Biochemist: A histidine on one of the target's strands meets a cluster of heavy-chain side chains in our starting antibody Fv. The target is an antibiotic biosynthesis monooxygenase from Aquisalinus.

Its sequence is: MSFAVLYQWKVDPDRIADFRLAWRELTKGFIEECGGMGSRLHHTKDGWWAAYARWPDEESRDKARLSEAYVDASTVMKEVVLERRPEITMIITDDLLTQTHHGVE

The starting Fv is: VH: QVQLQQPGAELVKPGASVKLSCKASGYTFTDYYLNWVKQRPGQGLEWIGNIYPGTGDTNYNEKFKRKATLTVDTSSSTAYMQLSSLTSDDSAVYYCVRLLDSKTGISYWGQGTLVTVSA VL: DIVMTQAAPSVSVTPGESVSISCRSSKSLLDINGNSRVYWFLQRPGQSPQLLIYRVSKRASGVPDRFSGSGSGTAFTLRISRVEAEDVGVYYCLQNTFDTATFGAGTKLELK

Numbering runs sequentially along each chain, with no antibody scheme. How do the two fit together?

Structural biologist: All structures and outcomes here are computed, not measured. The heavy chain covers that histidine, target His43, along with target Trp49 and the stretch from Pro13 to Arg20. The light chain reaches target Asp12, Asp14 and the strand around Leu82.

Biochemist: Are heavy-chain Thr30 to Tyr, Tyr33 to Met and Leu99 to His, together, harmful or helpful to the complex?

Structural biologist: Very harmful, by prediction. Originally, heavy-chain Tyr33 rests against target Pro13 and Ile16, while the other two residues only graze the surface. The mutant has no reliable docked arrangement, so I cannot describe new contacts or single out a cause. The starting Fv remains our working design.

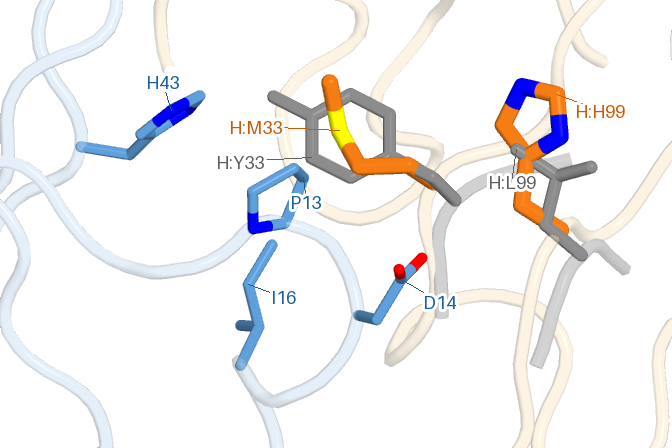
Heavy-chain Tyr33 to Met and Leu99 to His, with old side chains gray, new ones orange, and target Pro13, Asp14, Ile16 and His43 blue. Only one of the repeated predictions is pictured each time, with dashes for its possible hydrogen bonds; the text counts only contacts that most of the models share.

Biochemist: Which way does affinity move with heavy-chain Tyr33 to Met, Tyr52 to Thr and Thr55 to Ser?

Structural biologist: Predicted affinity falls steeply. Heavy-chain Tyr52, in CDR-H2, lies against target Ile16, His43 and Trp49 and hydrogen-bonds to Arg20, while heavy-chain Thr55 hydrogen-bonds to target His43. Removing both rings may leave this surface poorly covered, though the mutant's placement is uncertain.

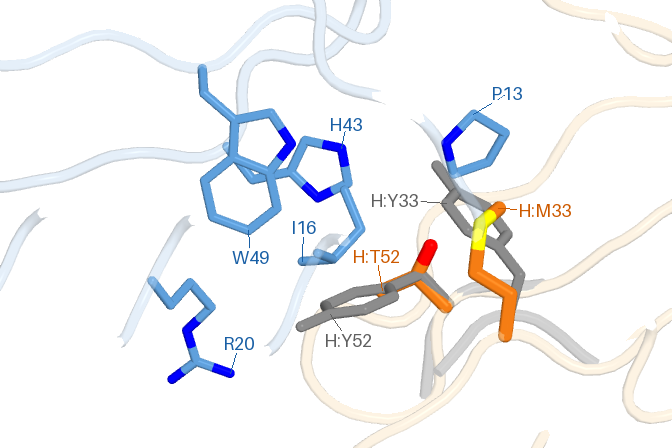
Heavy-chain Tyr52 to Thr and Tyr33 to Met, laid onto the earlier design's pose, near target Pro13, Ile16, His43 and Trp49.

Biochemist: Suppose I say heavy-chain Asp57 to Ser would impair recognition. True?

Structural biologist: Not true; recognition is predicted to improve. The aspartate presses against target His43, whereas serine only brushes His43 and Thr44. With no strong new contact, the benefit may come from removing a charge that is costly to shield from water. Ser57 enters the working design.

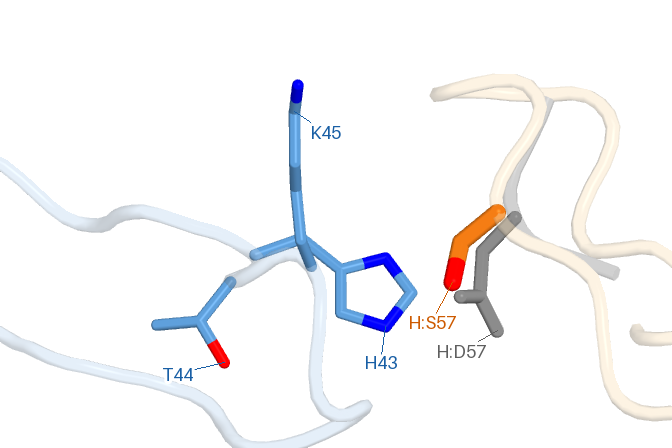
Heavy-chain Asp57 to Ser beside target His43, Thr44 and Lys45.

Biochemist: Is binding enhanced by light-chain Arg37 to Tyr?

Structural biologist: No, modelled binding is diminished. This CDR-L1 arginine forms a salt bridge with target Asp12. Tyrosine touches target Asp12 and Leu82 but supplies no positive charge, suggesting that packing cannot replace the ion pair. Arginine stays.

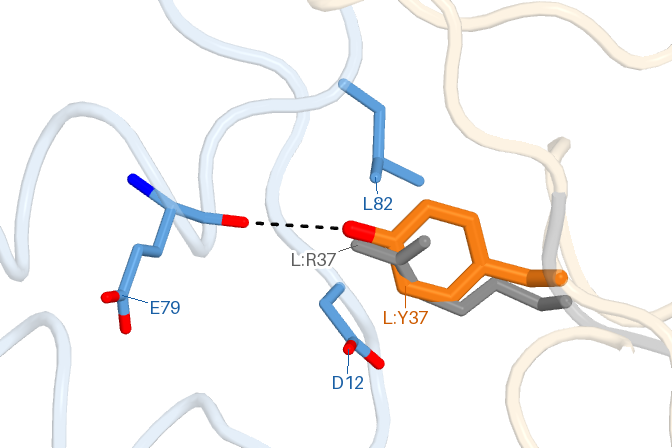
Light-chain Arg37 to Tyr with target Asp12, Glu79 and Leu82.

Biochemist: Does heavy-chain Asp31 to Tyr, with light-chain Asn33 to Arg and Arg37 to Gly, help or harm?

Structural biologist: It harms the predicted complex greatly. Heavy-chain Asp31 and light-chain Arg37 give up the charges that pair with target Arg20 and Asp12, respectively. Light-chain Asn33 loses the amide that bonds to the backbone of target Lys78 and Val81. Any of these could matter, and no trustworthy pose emerges.

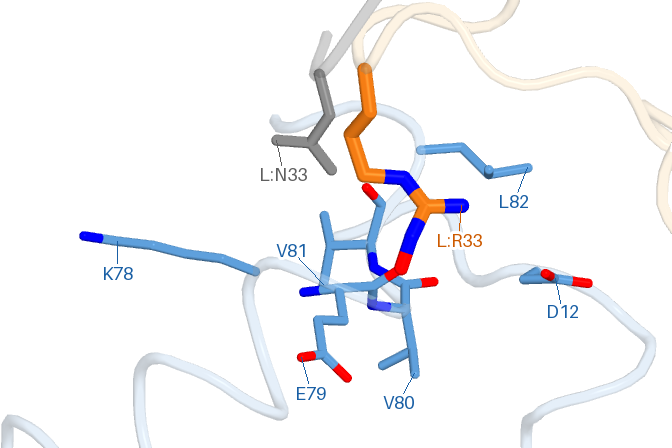
Light-chain Asn33 to Arg near target Lys78, Val81 and Leu82.

Biochemist: Where does affinity go with heavy-chain Thr30 to Arg, Tyr33 to Arg and Leu99 to Ile?

Structural biologist: Far downward, as computed. In the working design, heavy-chain Tyr33 hydrogen-bonds to target His43 besides covering Pro13 and Ile16. Arginine may suit those last two nonpolar residues badly, but the new contacts are unresolved and the other mutations could contribute.

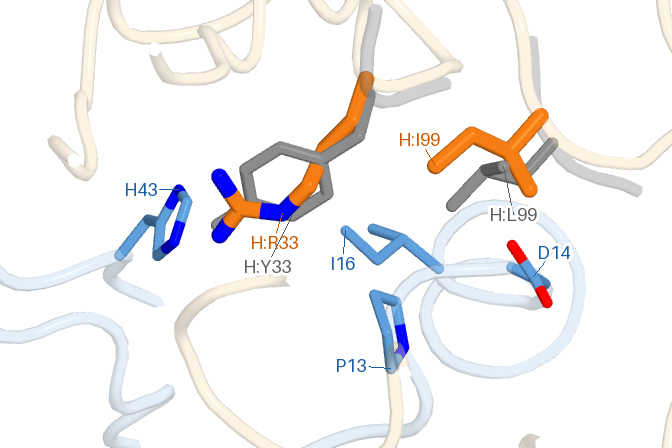
Heavy-chain Tyr33 to Arg and Leu99 to Ile near target Pro13, Asp14, Ile16 and His43.

Biochemist: Heavy-chain Asp31 to Glu and Thr55 to Val, plus light-chain Asp31 to Asn, would impair recognition. True?

Structural biologist: True, the predicted impairment is severe. Glutamate lengthens the side chain that pairs with target Arg20, valine lacks threonine's hydroxyl for bonding to target His43, and asparagine removes a charge beside target Leu82. Each looks conservative, yet together they leave the antibody without a dependable placement.

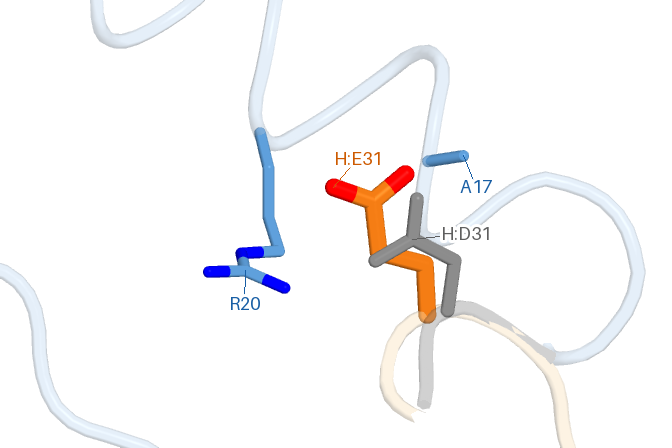
Heavy-chain Asp31 to Glu beside target Ala17 and Arg20.

Biochemist: Do heavy-chain Leu100 to His and light-chain Ile32 to Leu and Asn96 to Leu enhance binding?

Structural biologist: No, expected binding is much diminished. Heavy-chain Leu100 sits against target Asp14, which histidine hardly reaches, and heavy-chain Tyr32 loses contact with target Ala17. Light-chain Leu32 keeps the backbone bond to target Leu82, light-chain position 96 stays marginal, and light-chain Phe98 gains contact with target Lys10. Looser heavy-chain packing may contribute, but the contacts do not fully explain so large a drop.

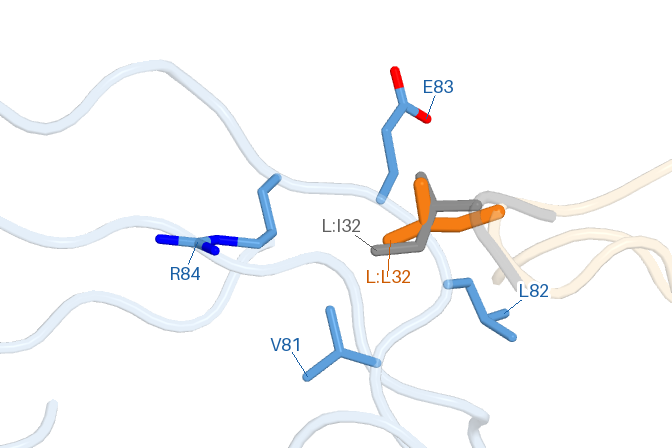
Light-chain Ile32 to Leu along target Val81, Leu82, Glu83 and Arg84.

Biochemist: Are heavy-chain Tyr33 to Phe and Tyr52 to Leu, with light-chain Asn33 to Asp, harmful or helpful?

Structural biologist: Strongly harmful in the prediction, with no settled pose. Phenylalanine lacks the hydroxyl for bonding to target His43, and leucine removes the ring beside target Trp49. Aspartate cannot donate side-chain hydrogen bonds to the target backbone as asparagine can. Their separate costs are unknown.

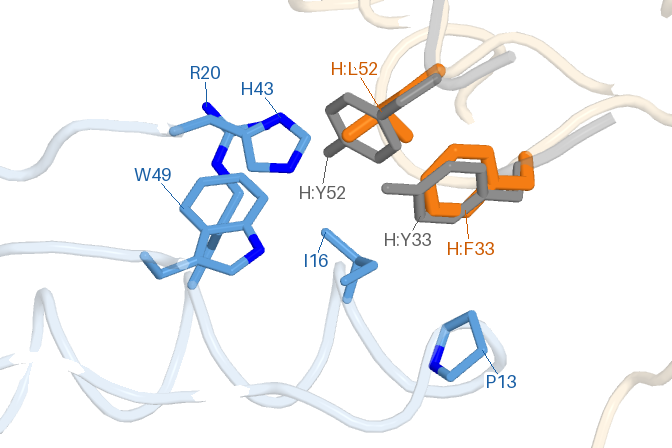
Heavy-chain Tyr52 to Leu and Tyr33 to Phe near target Pro13, Ile16, His43 and Trp49.

Biochemist: Which direction does affinity take with heavy-chain Tyr52 to Phe and Ser57 to His, plus light-chain Ile32 to Asp?

Structural biologist: Upward, by prediction. Heavy-chain Phe52 still fits against target Ile16, His43 and Trp49, so the lost hydrogen bond to Arg20 appears dispensable here. Heavy-chain His57 settles against target His43 and Gly47. Light-chain Asp32 preserves the backbone bond to target Leu82, and its packing shifts from target Arg84 to Glu83. All three join the working design, though none can take individual credit.

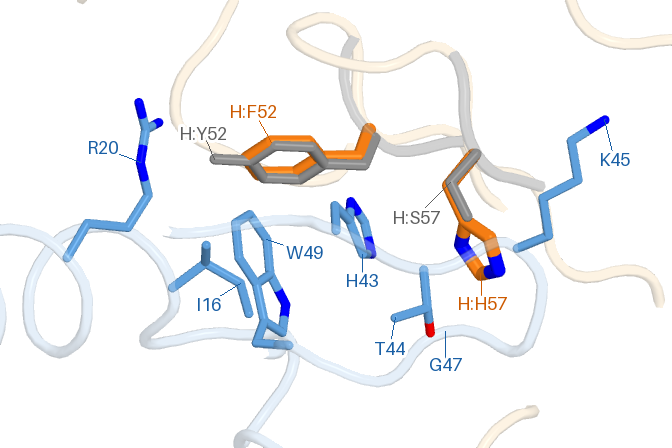
Heavy-chain Tyr52 to Phe and Ser57 to His among target Ile16, His43, Gly47 and Trp49.

Biochemist: Is it true that heavy-chain Phe52 to Met and Thr55 to Tyr, with light-chain Arg37 to His, would impair recognition?

Structural biologist: True, modelled recognition suffers badly. Methionine keeps the ring's neighbours, but heavy-chain Tyr55 lies against target Thr44 and Lys45, giving up the bond to His43. Light-chain His37 offers target Asp12 a hydrogen bond in place of a salt bridge, and light-chain Asp32 loses its backbone bond to target Leu82. The polar losses probably outweigh the new packing.

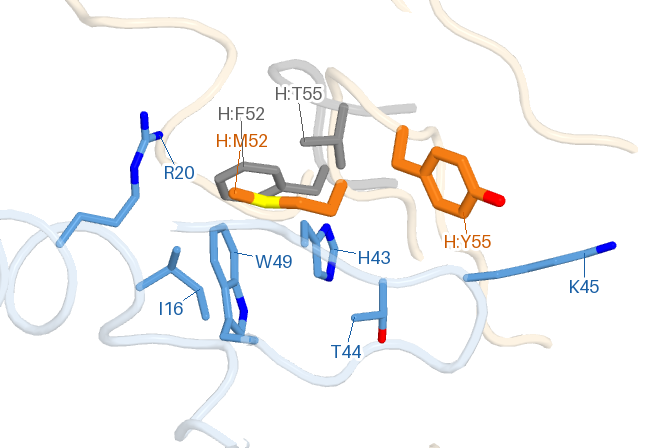
Heavy-chain Phe52 to Met and Thr55 to Tyr near target His43, Thr44, Lys45 and Trp49.

Biochemist: Does heavy-chain Leu100 to Arg enhance binding?

Structural biologist: No, predicted binding weakens. This CDR-H3 position trades packing against target Asp14 for a salt bridge with it, but also brings positive charge close to target Arg15. Repulsion may outweigh the new attraction, and leucine stays.

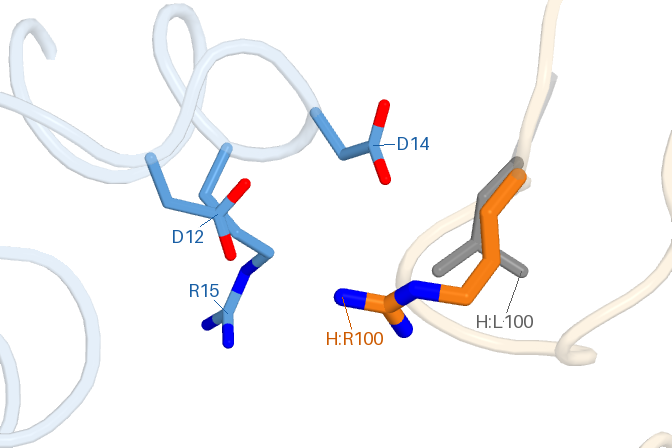
Heavy-chain Leu100 to Arg with target Asp12, Asp14 and Arg15.

Biochemist: Is heavy-chain Phe52 to Val alone helpful or harmful?

Structural biologist: Very harmful, as modelled, and the complex cannot be placed with confidence. Short, branched valine probably cannot span target Ile16, His43 and Trp49 as the ring does. Here the loss belongs to one position.

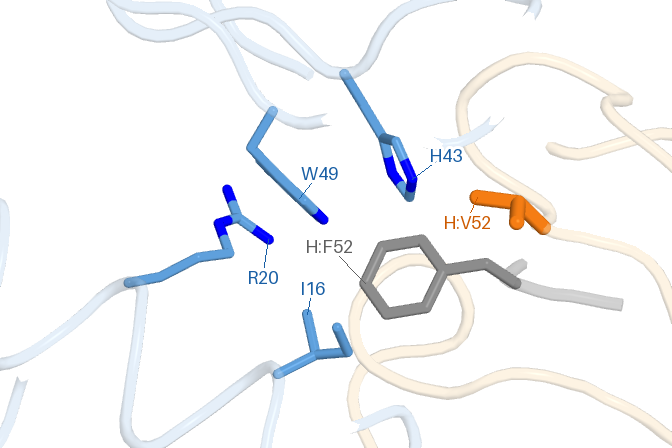
Heavy-chain Phe52 to Val facing target Ile16, Arg20, His43 and Trp49.

Biochemist: How does affinity move with heavy-chain Phe52 to Lys and Ser102 to Ile, plus light-chain Asn96 to Thr?

Structural biologist: Computed affinity drops sharply. In the working design, heavy-chain Ser102 hydrogen-bonds to target Asp18, and light-chain Asn96 to target Asp14. The mutant puts those bonds at risk and replaces the ring at a largely nonpolar patch with a charge. These are plausible causes only, since its geometry is uncertain.

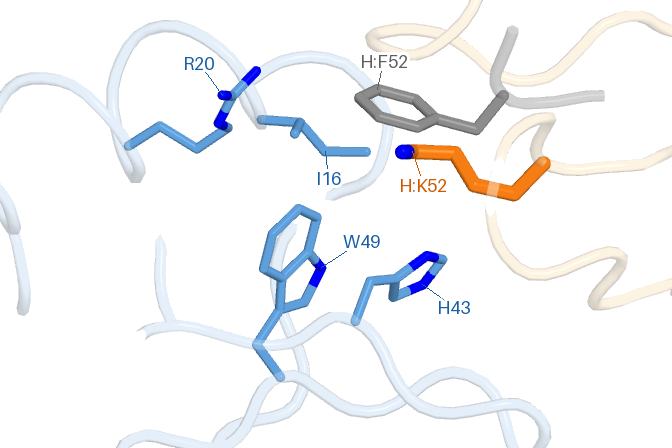
Heavy-chain Phe52 to Lys near target Ile16, Arg20, His43 and Trp49.

Biochemist: Heavy-chain Phe52 to Trp, His57 to Gln and Ser102 to Arg would impair recognition. True or false?

Structural biologist: True, with a large predicted loss and no credible pose. Tryptophan may be too bulky for phenylalanine's place, and arginine replaces a serine lying against positively charged target Arg15. Glutamine also changes the side chain beside target His43 and Gly47, so tryptophan alone cannot be blamed.

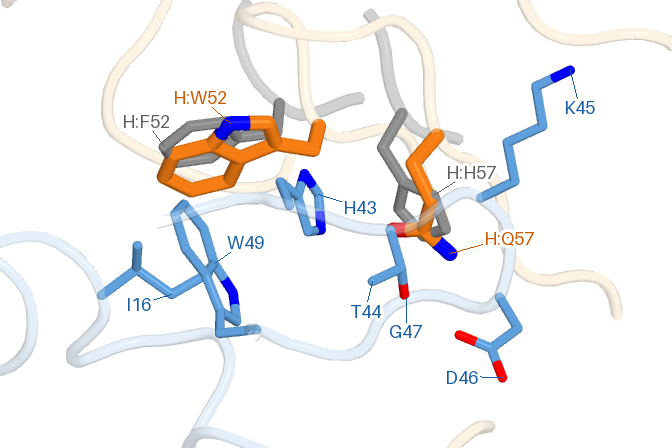
Heavy-chain His57 to Gln and Phe52 to Trp among target Ile16, His43, Gly47 and Trp49.

Biochemist: Is binding enhanced by light-chain Asn33 to Ile?

Structural biologist: No, it is predicted to be far weaker. Asparagine hydrogen-bonds to the backbone of target Lys78, whereas isoleucine leans on target Leu82. Neighbouring light-chain Asp32 loses both its packing and its backbone bond with that leucine. I infer that the asparagine holds CDR-L1 in register with the target strand.

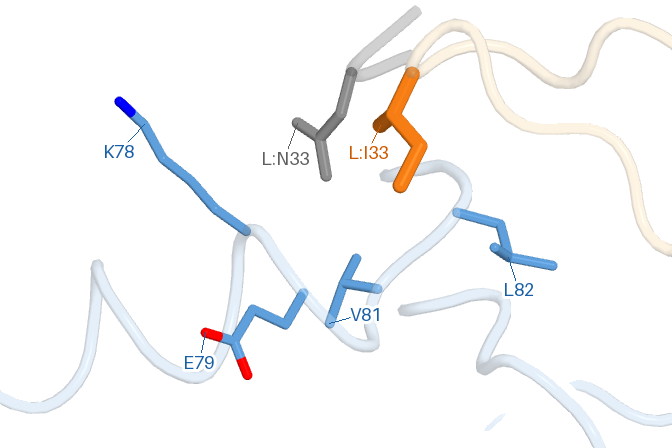
Light-chain Asn33 to Ile beside target Lys78, Glu79, Val81 and Leu82.

Biochemist: Does heavy-chain His57 to Val, with light-chain Arg37 to Lys and Phe98 to Arg, harm or help?

Structural biologist: It helps the predicted complex. Valine keeps contact with target His43, though not Gly47. Light-chain Lys37 pairs with target Asp14 as well as Asp12, and light-chain Arg98 makes a salt bridge to target Glu83 where phenylalanine had no consistent partner. Light-chain Arg55 also no longer sits close to target Arg15. Better charge matching is a reasonable explanation, and the mutations are kept as a group.

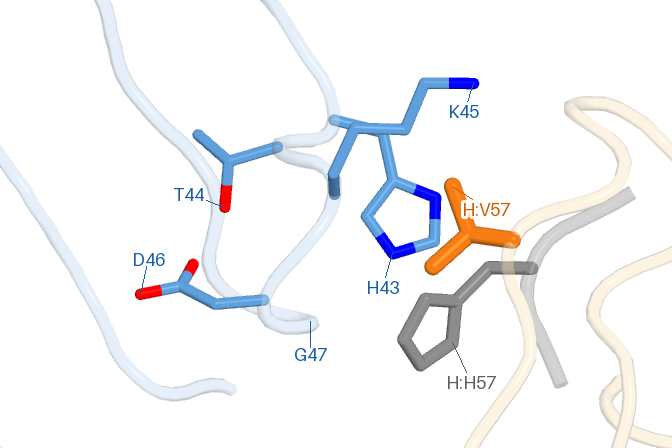
Heavy-chain His57 to Val near target His43, Thr44 and Gly47.

Biochemist: Which design comes out best overall?

Structural biologist: That one, which is predicted to bind far better than the start. It carries heavy-chain Phe52 and Val57 with light-chain Asp32, Lys37 and Arg98, and its interface is modelled with confidence.

Its sequence is: VH: QVQLQQPGAELVKPGASVKLSCKASGYTFTDYYLNWVKQRPGQGLEWIGNIFPGTGVTNYNEKFKRKATLTVDTSSSTAYMQLSSLTSDDSAVYYCVRLLDSKTGISYWGQGTLVTVSA VL: DIVMTQAAPSVSVTPGESVSISCRSSKSLLDDNGNSKVYWFLQRPGQSPQLLIYRVSKRASGVPDRFSGSGSGTAFTLRISRVEAEDVGVYYCLQNTRDTATFGAGTKLELK

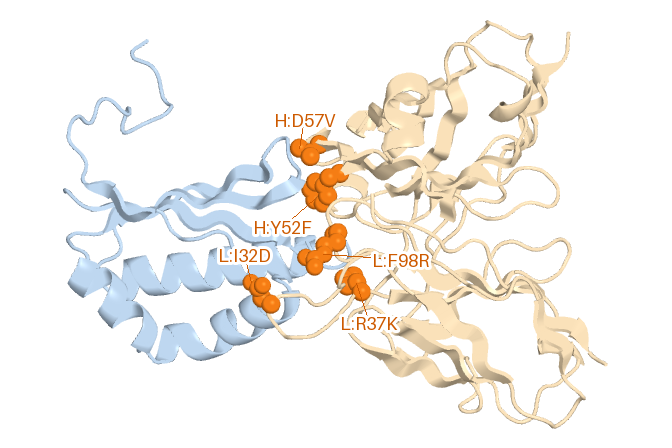
The whole final complex, with the target pale blue, the binder pale orange and side chains that differ from the start as orange spheres.

Biochemist: So what does this target want from a binder?

Structural biologist: On the heavy chain, the predictions favor a phenylalanine-sized ring at position 52 against target Ile16, His43 and Trp49, and an uncharged residue at 57. The best design also retains heavy-chain Tyr33 and Thr55, which hydrogen-bond to target His43, and heavy-chain Asp31 opposite target Arg20, although these are only ever changed in combinations.

On the light chain, they favor backbone pairing between position 32 and target Leu82, supported by light-chain Asn33, and a positive side chain at 37 facing target Asp12. Light-chain Arg98 opposite target Glu83 may add to that.

They argue against shrinking the ring at heavy-chain 52, trading the light chain's polar anchors for packing, or placing positive charge near target Arg15, even to gain a salt bridge.